Substitutions in a nanobody modelled against a HicB family antitoxin

The target is a bacterial HicB family antitoxin from a type II toxin-antitoxin system.

Target sequence: MNAALYPARIWREGGVYYVQFLDLENGFTFGNTLLEAQDMAADVLSALLASCIEHGAPIPEPSSRKGKDIYLIAPDAKVQAALLLRTARASRSQGEVAEAMGTTWQAYQKIEQPDANTTLSKLQKAAKVLGKRLVIELR

Starting nanobody, numbered sequentially like the target: QVQLQESGGGLVQAGGSLRLSCVASGRSLSLDAMVWFRQAPGKERKFVAAIAFSSTLYAESVKGRFTISRDNAKNTVHLQMNSLKPEDTAVYYCHSFNLDTLERYWGKGTQVTVSS

Predicted starting complex, target first:
């Protein structure tokens, strides 16, 4: 999982734009405009993924479905960072990663939280320890 | 089969408040998008407010004055309408859209009349 982009179907009916994620239970929202519907979709996606991270639940994988009514939605950057770190850590413990970073288990645990506001320097260091390179993209 | 029943309409003076309720029977609405529409005489049915899970949406004309909420235990959706204006006069309809089956249901409507 490189960018955590999730497909959502967005369609207009009765003057309202409806949003339904293909891969998320309860992944539904709406907007008065297409832009608002996409913004609301990002909020719902962020909340649902954050809940999965916080409770240790399986993270749903994004499908690769395409279509003219299919939009790729990114979660909030803080949630995305937490998700990508958790995925890259895989079977290693948080303590092992913390030790390799020269920090405490508790400090590392905090940067994997979906509401963490982690500095770019810390994210780069964590990525390096995990054998990854941090890449920043504006879409 | 799902049946929707609106209540709480009536006559109220401008600046007043009303609370509409929509009670569903036949099936739980916890997985539905619930929507309020309104229709003034001789006009098209217009969107007012919607709720699904934790998401809400309001028409611009009612933002800050109306609040939609849902009580899943009572299978009920509410529309709290504050600071009412004569232009809010309409028949208010409850609408459900089931997110799993794509079934749609409409209530029969409740009249709201706002006098100056």
């Amino acid at each position: 999982m490189n960018a955590a982009l999730y497909p959502a179907r967005i369609w207009r009916e009765g003057g309202v734009y409806y949003v339904q994620f293909l891969d998320l239970e309860n992944g539904f929202t709406f907007g008065n405009t297409l832009l608002e519907a996409q913004d609301m979709a990002a909020d719902v996606l962020s909340a649902l993924l954050a809940s999965c991270i916080e409770h240790g639940a399986p993270i749903p994988e994004p499908s690769s479905r395409k279509g003219k009514d299919i939009y790729l939605i990114a979660p909030d950057a803080k949630v995305q960072a937490a998700l990508l770190l958790r995925t890259a850590r895989a079977s290693r413990s948080q303590g092992e990663v913390a030790e390799a970073m020269g920090t405490t288990w508790q400090a590392y645990q905090k940067i994997e939280q979906p509401d963490a506001n982690t500095t770019l320097s810390k994210l780069q260091k964590a990525a390096k320890v995990l054998g990854k390179r941090l890449v920043i993209e504006l879409r | 089969q799902v049946q929707l029943q609106e209540s709480g309409g009536g006559l109220v003076q401008a600046g007043g408040s009303l609370r509409l309720s929509c009670v569903a029977s036949g099936r739980s609405l916890s997985l539905d998008a619930m929507v309020w529409f309104r229709q003034a005489p001789g006009k098209e049915r217009k969107f007012v407010a919607a709720i699904a899970f934790s998401s809400t949406l309001y028409a611009e004309s009612v933002k800050g004055r109306f609040t939609i909420s849902r009580d899943n235990a009572k299978n009920t959706v509410h529309l709290q309408m504050n600071s009412l204006k004569p232009e809010d006069t309409a028949v208010y309809y409850c609408h459900s859209f089931n997110l799993d089956t794509l079934e749609r249901y409409w209530g029969k409507g409740t009249q709201v009349t706002v006098s100056s």

All structures and binding effects described here are computed, and none is measured.

Step 1 changes the starting binder by S to V at position 55 in CDR2 and L to E at position 99 in CDR3. The predicted binding call is a loss. One substitution removes a hydroxyl and the other puts a charge in place of a hydrophobic side chain. Neither design settles into a reliable pose, so contacts cannot explain the result, and the starting design remains the running best.

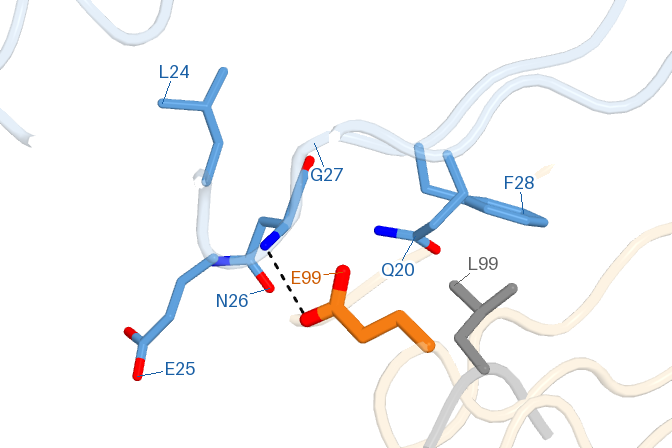
L to E at position 99 is shown near target Q20, E25 and F28, with the old side chain gray, the new one orange and target residues blue. In every panel, a dashed line is a polar contact in that particular model; the discussion ignores those that don't recur across predictions.

Step 2 combines L to Y at position 57 in CDR2 with R to S at position 104 in CDR3. The predicted effect on binding is detrimental. The pair adds an aromatic ring and removes a positive charge, but again there is no dependable pose to interpret. Both substitutions are dropped.

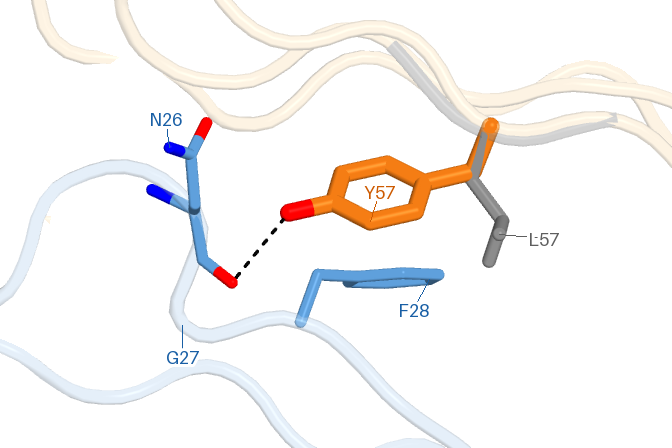
L to Y at position 57 is shown near target N26, G27 and F28, with the old binder laid onto the new pose.

In step 3, when F to I at position 97 is introduced into CDR3, predicted binding improves. A credible pose now emerges, in which binder I97 rests against Y18 on a target strand. A compact, branched side chain may fit against this tyrosine more easily than a phenyl ring does. The variant becomes the running best.

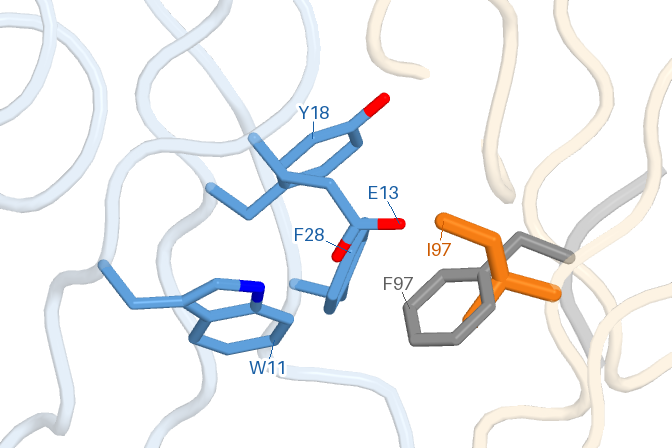
F to I at position 97 is shown with target W11, E13, Y18 and F28.

In step 4, given A to P at position 52 in CDR2 and I to V at position 97, the binder is expected to bind much worse. Binder A52 lies against target F28 and F30, and I97 against target Y18, whereas the variant cannot be placed reliably. Proline may distort CDR2, and valine may be too short to cover the tyrosine. The two effects cannot be separated, and neither substitution is kept.

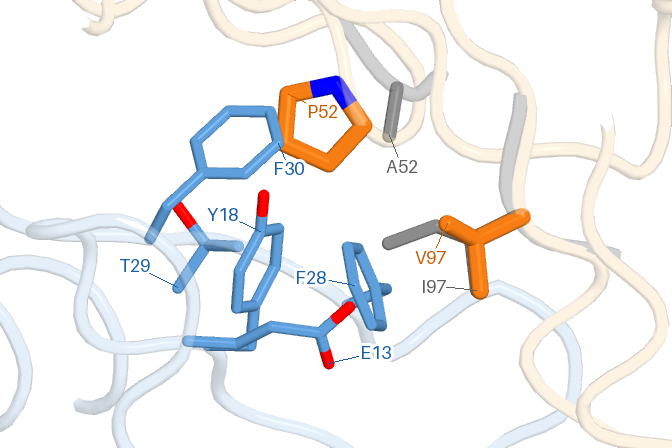
A to P at position 52 and I to V at position 97 are shown near target Y18, F28 and F30, with the variant laid onto the earlier pose.

In step 5, D to P at position 100 in CDR3 probably leaves the binder binding more tightly, according to the prediction. Neither residue makes a persistent target contact at this stage, but nearby binder L102 comes to lie against target W11. The benefit therefore seems indirect, perhaps because proline holds the loop in a useful shape. P100 is carried forward.

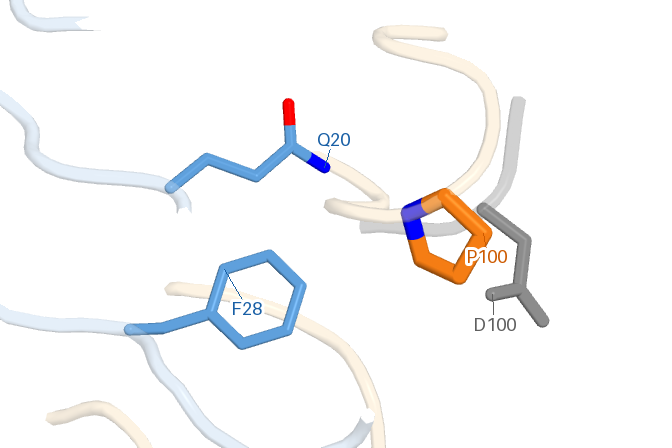
D to P at position 100 is shown with target Q20 and F28.

Step 6 pairs V to L at position 35 in CDR1 with S to L at position 54 in CDR2. The computed binding call is a gain. Binder V35 only grazes target Y18, while the longer leucine sits firmly against it. Binder S54 has no lasting partner, while L54 reaches V44 and L48 on a target helix. Binder F37, F53 and S55 lose contact with target G14, F28 and F30, respectively. The new hydrophobic packing plausibly outweighs those losses, although neither leucine can be credited alone. Both enter the running best.

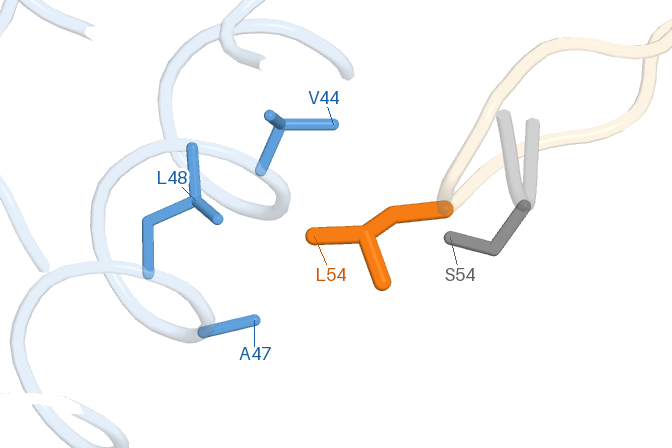
S to L at position 54 is shown with target V44, A47 and L48.

Step 7 is T to N at position 56 in CDR2, and its predicted effect on binding is neutral. Both side chains merely brush target F30 and M40, which suggests that little depends on this exchange of small polar residues. The running best keeps T56.

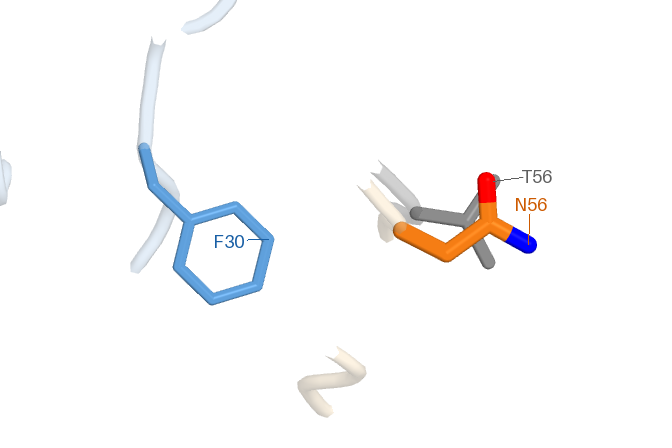
T to N at position 56 is shown with target F30.

In step 8, when L to Y at position 57 and I to T at position 97 are introduced together, predicted binding declines sharply. Binder L57 lies along target F30, G31 and N32, and I97 meets target Y18, but the variant has no trustworthy pose. Tyrosine may be too bulky for the first site, and threonine too short and polar for the second. Y57 also appears in the unfavorable pair of step 2, though neither step isolates it. Both substitutions are discarded.

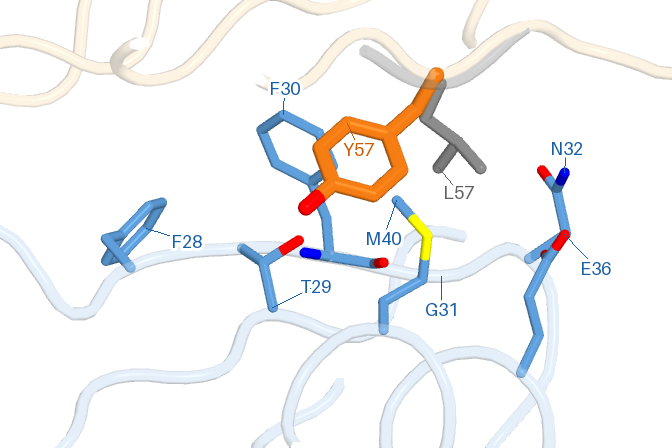
L to Y at position 57 is shown near target F30, G31 and N32, with the variant laid onto the earlier pose.

In step 9, given S to N at position 55, the binder is expected to bind worse. Binder S55 forms a hydrogen bond to target T29, whereas asparagine bonds to the backbone of target F28. Binder R104 gains packing against target E13, but L54 loses its hold on target V44 and L48. The longer polar side chain may shift CDR2 enough to lift the neighboring leucine off the helix. S55 stays.

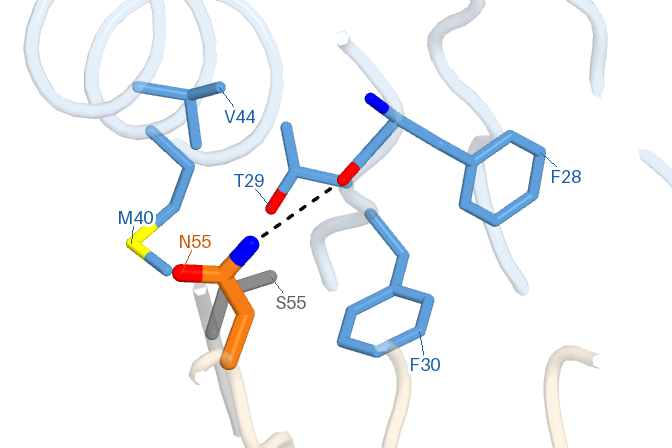
S to N at position 55 is shown with target F28, T29, F30, M40 and V44.

In step 10, I to A at position 51 in CDR2 is predicted to leave the binder binding about as tightly. Either residue makes only glancing contact with target F30, so the bulk of isoleucine appears to add little to the interface. The running best retains I51.

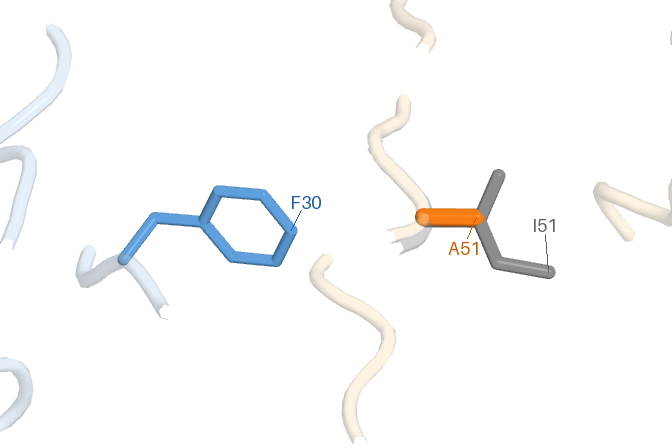
I to A at position 51 is shown with target F30.

Step 11 combines A to I at position 33 in CDR1 with S to W at position 55. The predicted binding call is a large loss. Binder A33 sits against target F28 and S55 bonds to target T29, but the variant finds no convincing pose. Both substitutions add bulk where a small residue already reaches the target strand, so crowding at either site is a reasonable explanation. Neither is kept.

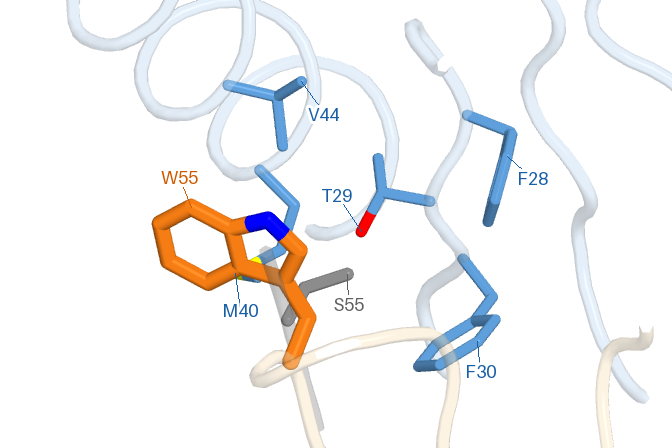
S to W at position 55 is shown with target F28, T29, F30, M40 and V44.

Step 12 makes L to V at position 35 and R to K at position 104. The computed effect on binding is strongly detrimental. Binder K104 preserves the salt bridge that arginine makes with target E13 and also lies against that residue, while V35 returns to skimming target Y18. Binder L54 loses target V44, although A52 and F53 gain contact with target F28, and S55 with target T29. Since the salt bridge survives, weaker hydrophobic packing is the likelier cause, but lysine cannot be ruled out. L35 and R104 are retained.

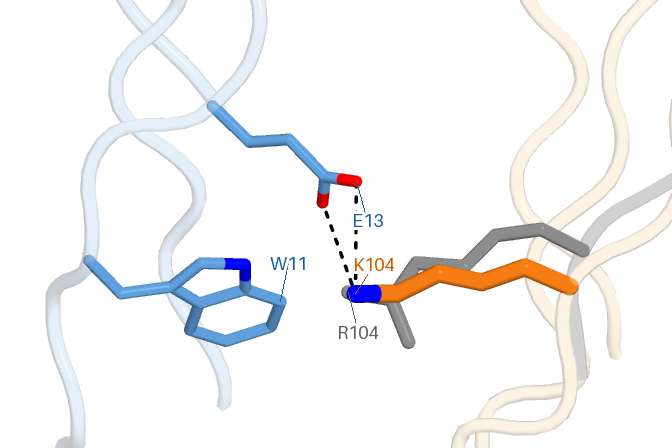
R to K at position 104 is shown with target W11 and E13.

In step 13, when L to P at position 57 is introduced, predicted binding declines steeply. Binder L57 spans target F30, G31 and N32, and with proline the pose becomes unreliable. Proline lacks the reach of leucine and restricts the backbone, either of which could spoil the fit along the end of this target strand. The running best keeps L57.

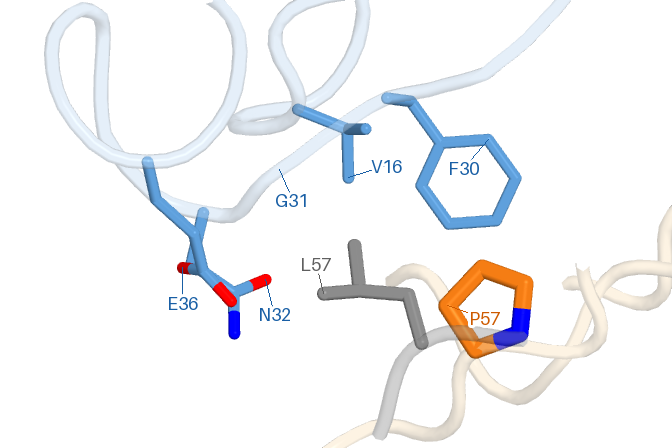
L to P at position 57 is shown with target V16, F30, G31, N32 and E36.

In step 14, given F to E at position 53 in CDR2 and L to M at position 99, the binder is expected to bind better. Binder F53 touches target N26, while glutamate has no consistent partner. Binder L99 contacts target F28 and makes a backbone hydrogen bond to target Q20, whereas M99 nestles against target W11, Q20 and F28 without that bond. Binder L31 also gains target E25 and N26, and A33 moves from target F28 to F30. Flexible methionine may fill the space between the aromatic rings better, though its contribution is not isolated from that of E53. Both substitutions join the running best.

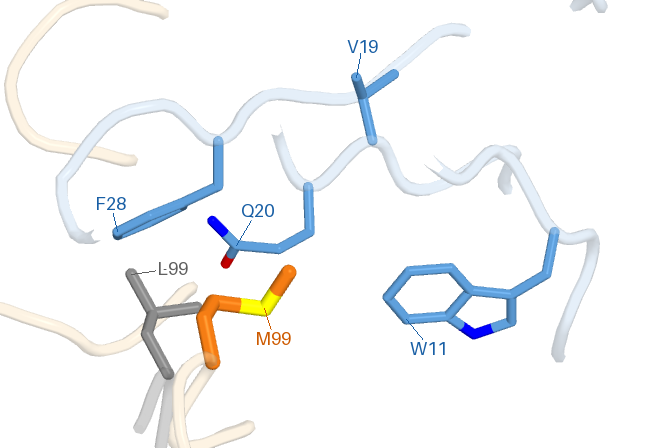
L to M at position 99 is shown with target W11, V19, Q20 and F28.

In step 15, S to L at position 55 is predicted to leave the binder binding far less tightly. Leucine touches target T29, M40 and V44 but cannot make the hydrogen bond from serine to T29. Binder A33 regains target F28, while L54 loses target V44. The new leucine seems to compete with its neighbor for the helix, and the added packing does not compensate. As with asparagine, a larger residue here disturbs L54. S55 is retained.

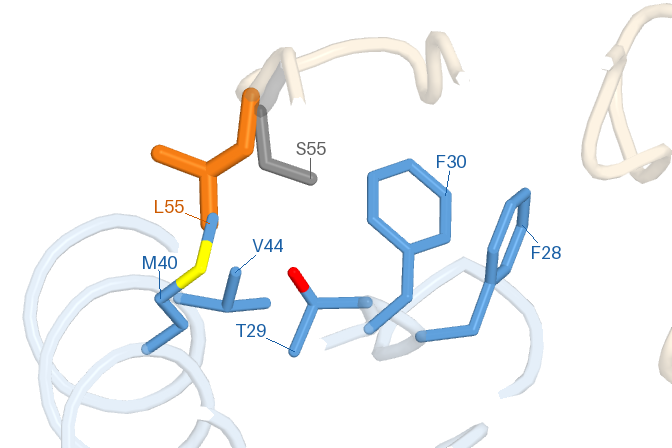
S to L at position 55 is shown with target F28, T29, F30, M40 and V44.

Step 16 pairs L to F at position 35 with L to Y at position 54. The predicted binding call is a large loss. Binder F35 still meets target Y18, but Y54 contacts target L48 without the V44 contact that leucine makes. Binder R104 loses its packing against target E13, and A33 gains target F28. Rigid rings may fit one or both sites less well than leucine does. Both substitutions are dropped.

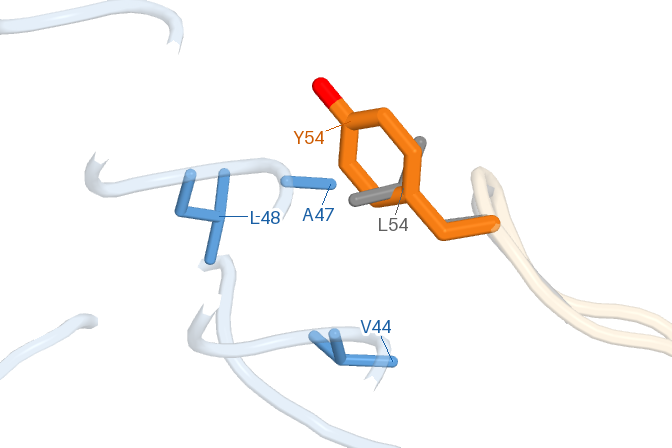
L to Y at position 54 is shown with target V44, A47 and L48.

Step 17 combines L to F at position 54 with P to Y at position 100. The computed effect on binding is detrimental. Like tyrosine, binder F54 keeps target L48 but loses V44. Binder P100 by now rests against target E25, and Y100 keeps that contact while adding hydrogen bonds to the E25 backbone and to target N26. Binder E53 gains target N26 and M99 gains a backbone bond to target Q20, but L31 loses target E25 and N26, and A33 shifts from target F30 back to F28. The added hydrogen bonds apparently do not repay the lost packing, though the cost cannot be assigned to one substitution. Neither is kept.

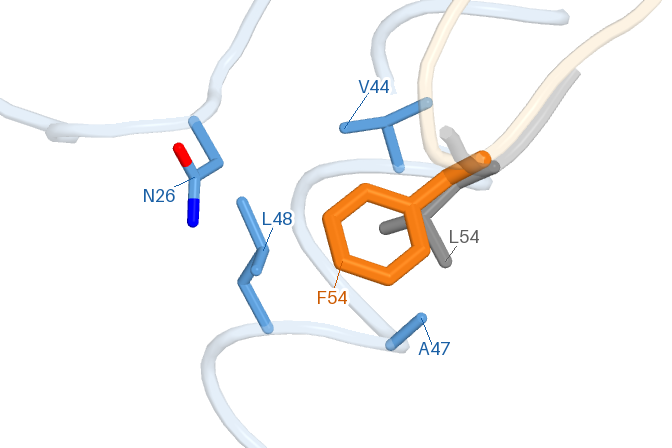
L to F at position 54 is shown with target N26, V44, A47 and L48.

The best design overall is the one from step 14, which carries L35, E53, L54, I97, M99 and P100. It has a confidently modelled interface and is predicted to bind far better than the starting nanobody.

Final sequence: QVQLQESGGGLVQAGGSLRLSCVASGRSLSLDAMLWFRQAPGKERKFVAAIAELSTLYAESVKGRFTISRDNAKNTVHLQMNSLKPEDTAVYYCHSINMPTLERYWGKGTQVTVSS

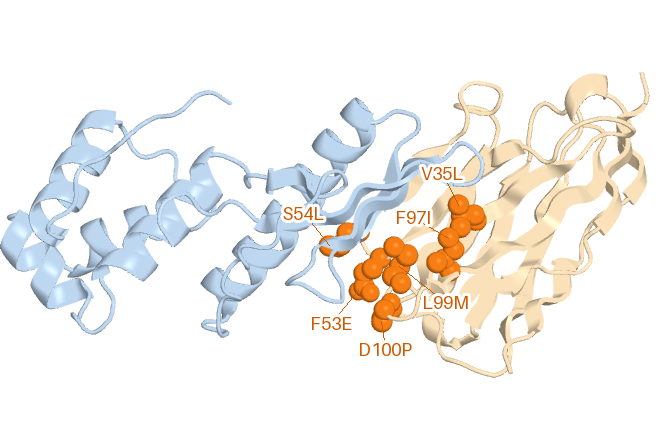
The whole final complex is shown with the target pale blue, the binder pale orange and the side chains that differ from the start as orange spheres.

Against this target, the predictions favor medium-sized, nonaromatic hydrophobic side chains laid over its exposed strands and adjoining helix. Binder L35 and I97 cover target Y18, M99 lies against target W11, Q20 and F28, and L102 adds to the contact with W11. Binder L57 follows target F30 to N32, and L54 bridges target V44 and L48. Small residues appear to suit the closest approaches, with binder A33, A50 and A52 against target F30 and S55 bonded to target T29. Proline is favored at position 100, beside target E25. The modelled interface is completed by binder L31 against target E25 and N26, framework F47 against target V16, a backbone hydrogen bond from binder Y58 to target N32, and the salt bridge from binder R104 to target E13. Positions 51 and 56 tolerate the substitutions tried.

The predictions argue most directly against enlarging binder S55, placing proline at position 57 or restoring phenylalanine at position 97. With the caveat that they come from paired substitutions, they also disfavor aromatic rings at positions 35, 54 and 57, shorter side chains at 35 and 97, extra bulk at 33 and proline at 52. Added contacts are not enough in themselves, and designs fare better in the models when they preserve both the packing against target Y18 and the hold of binder L54 on the helix.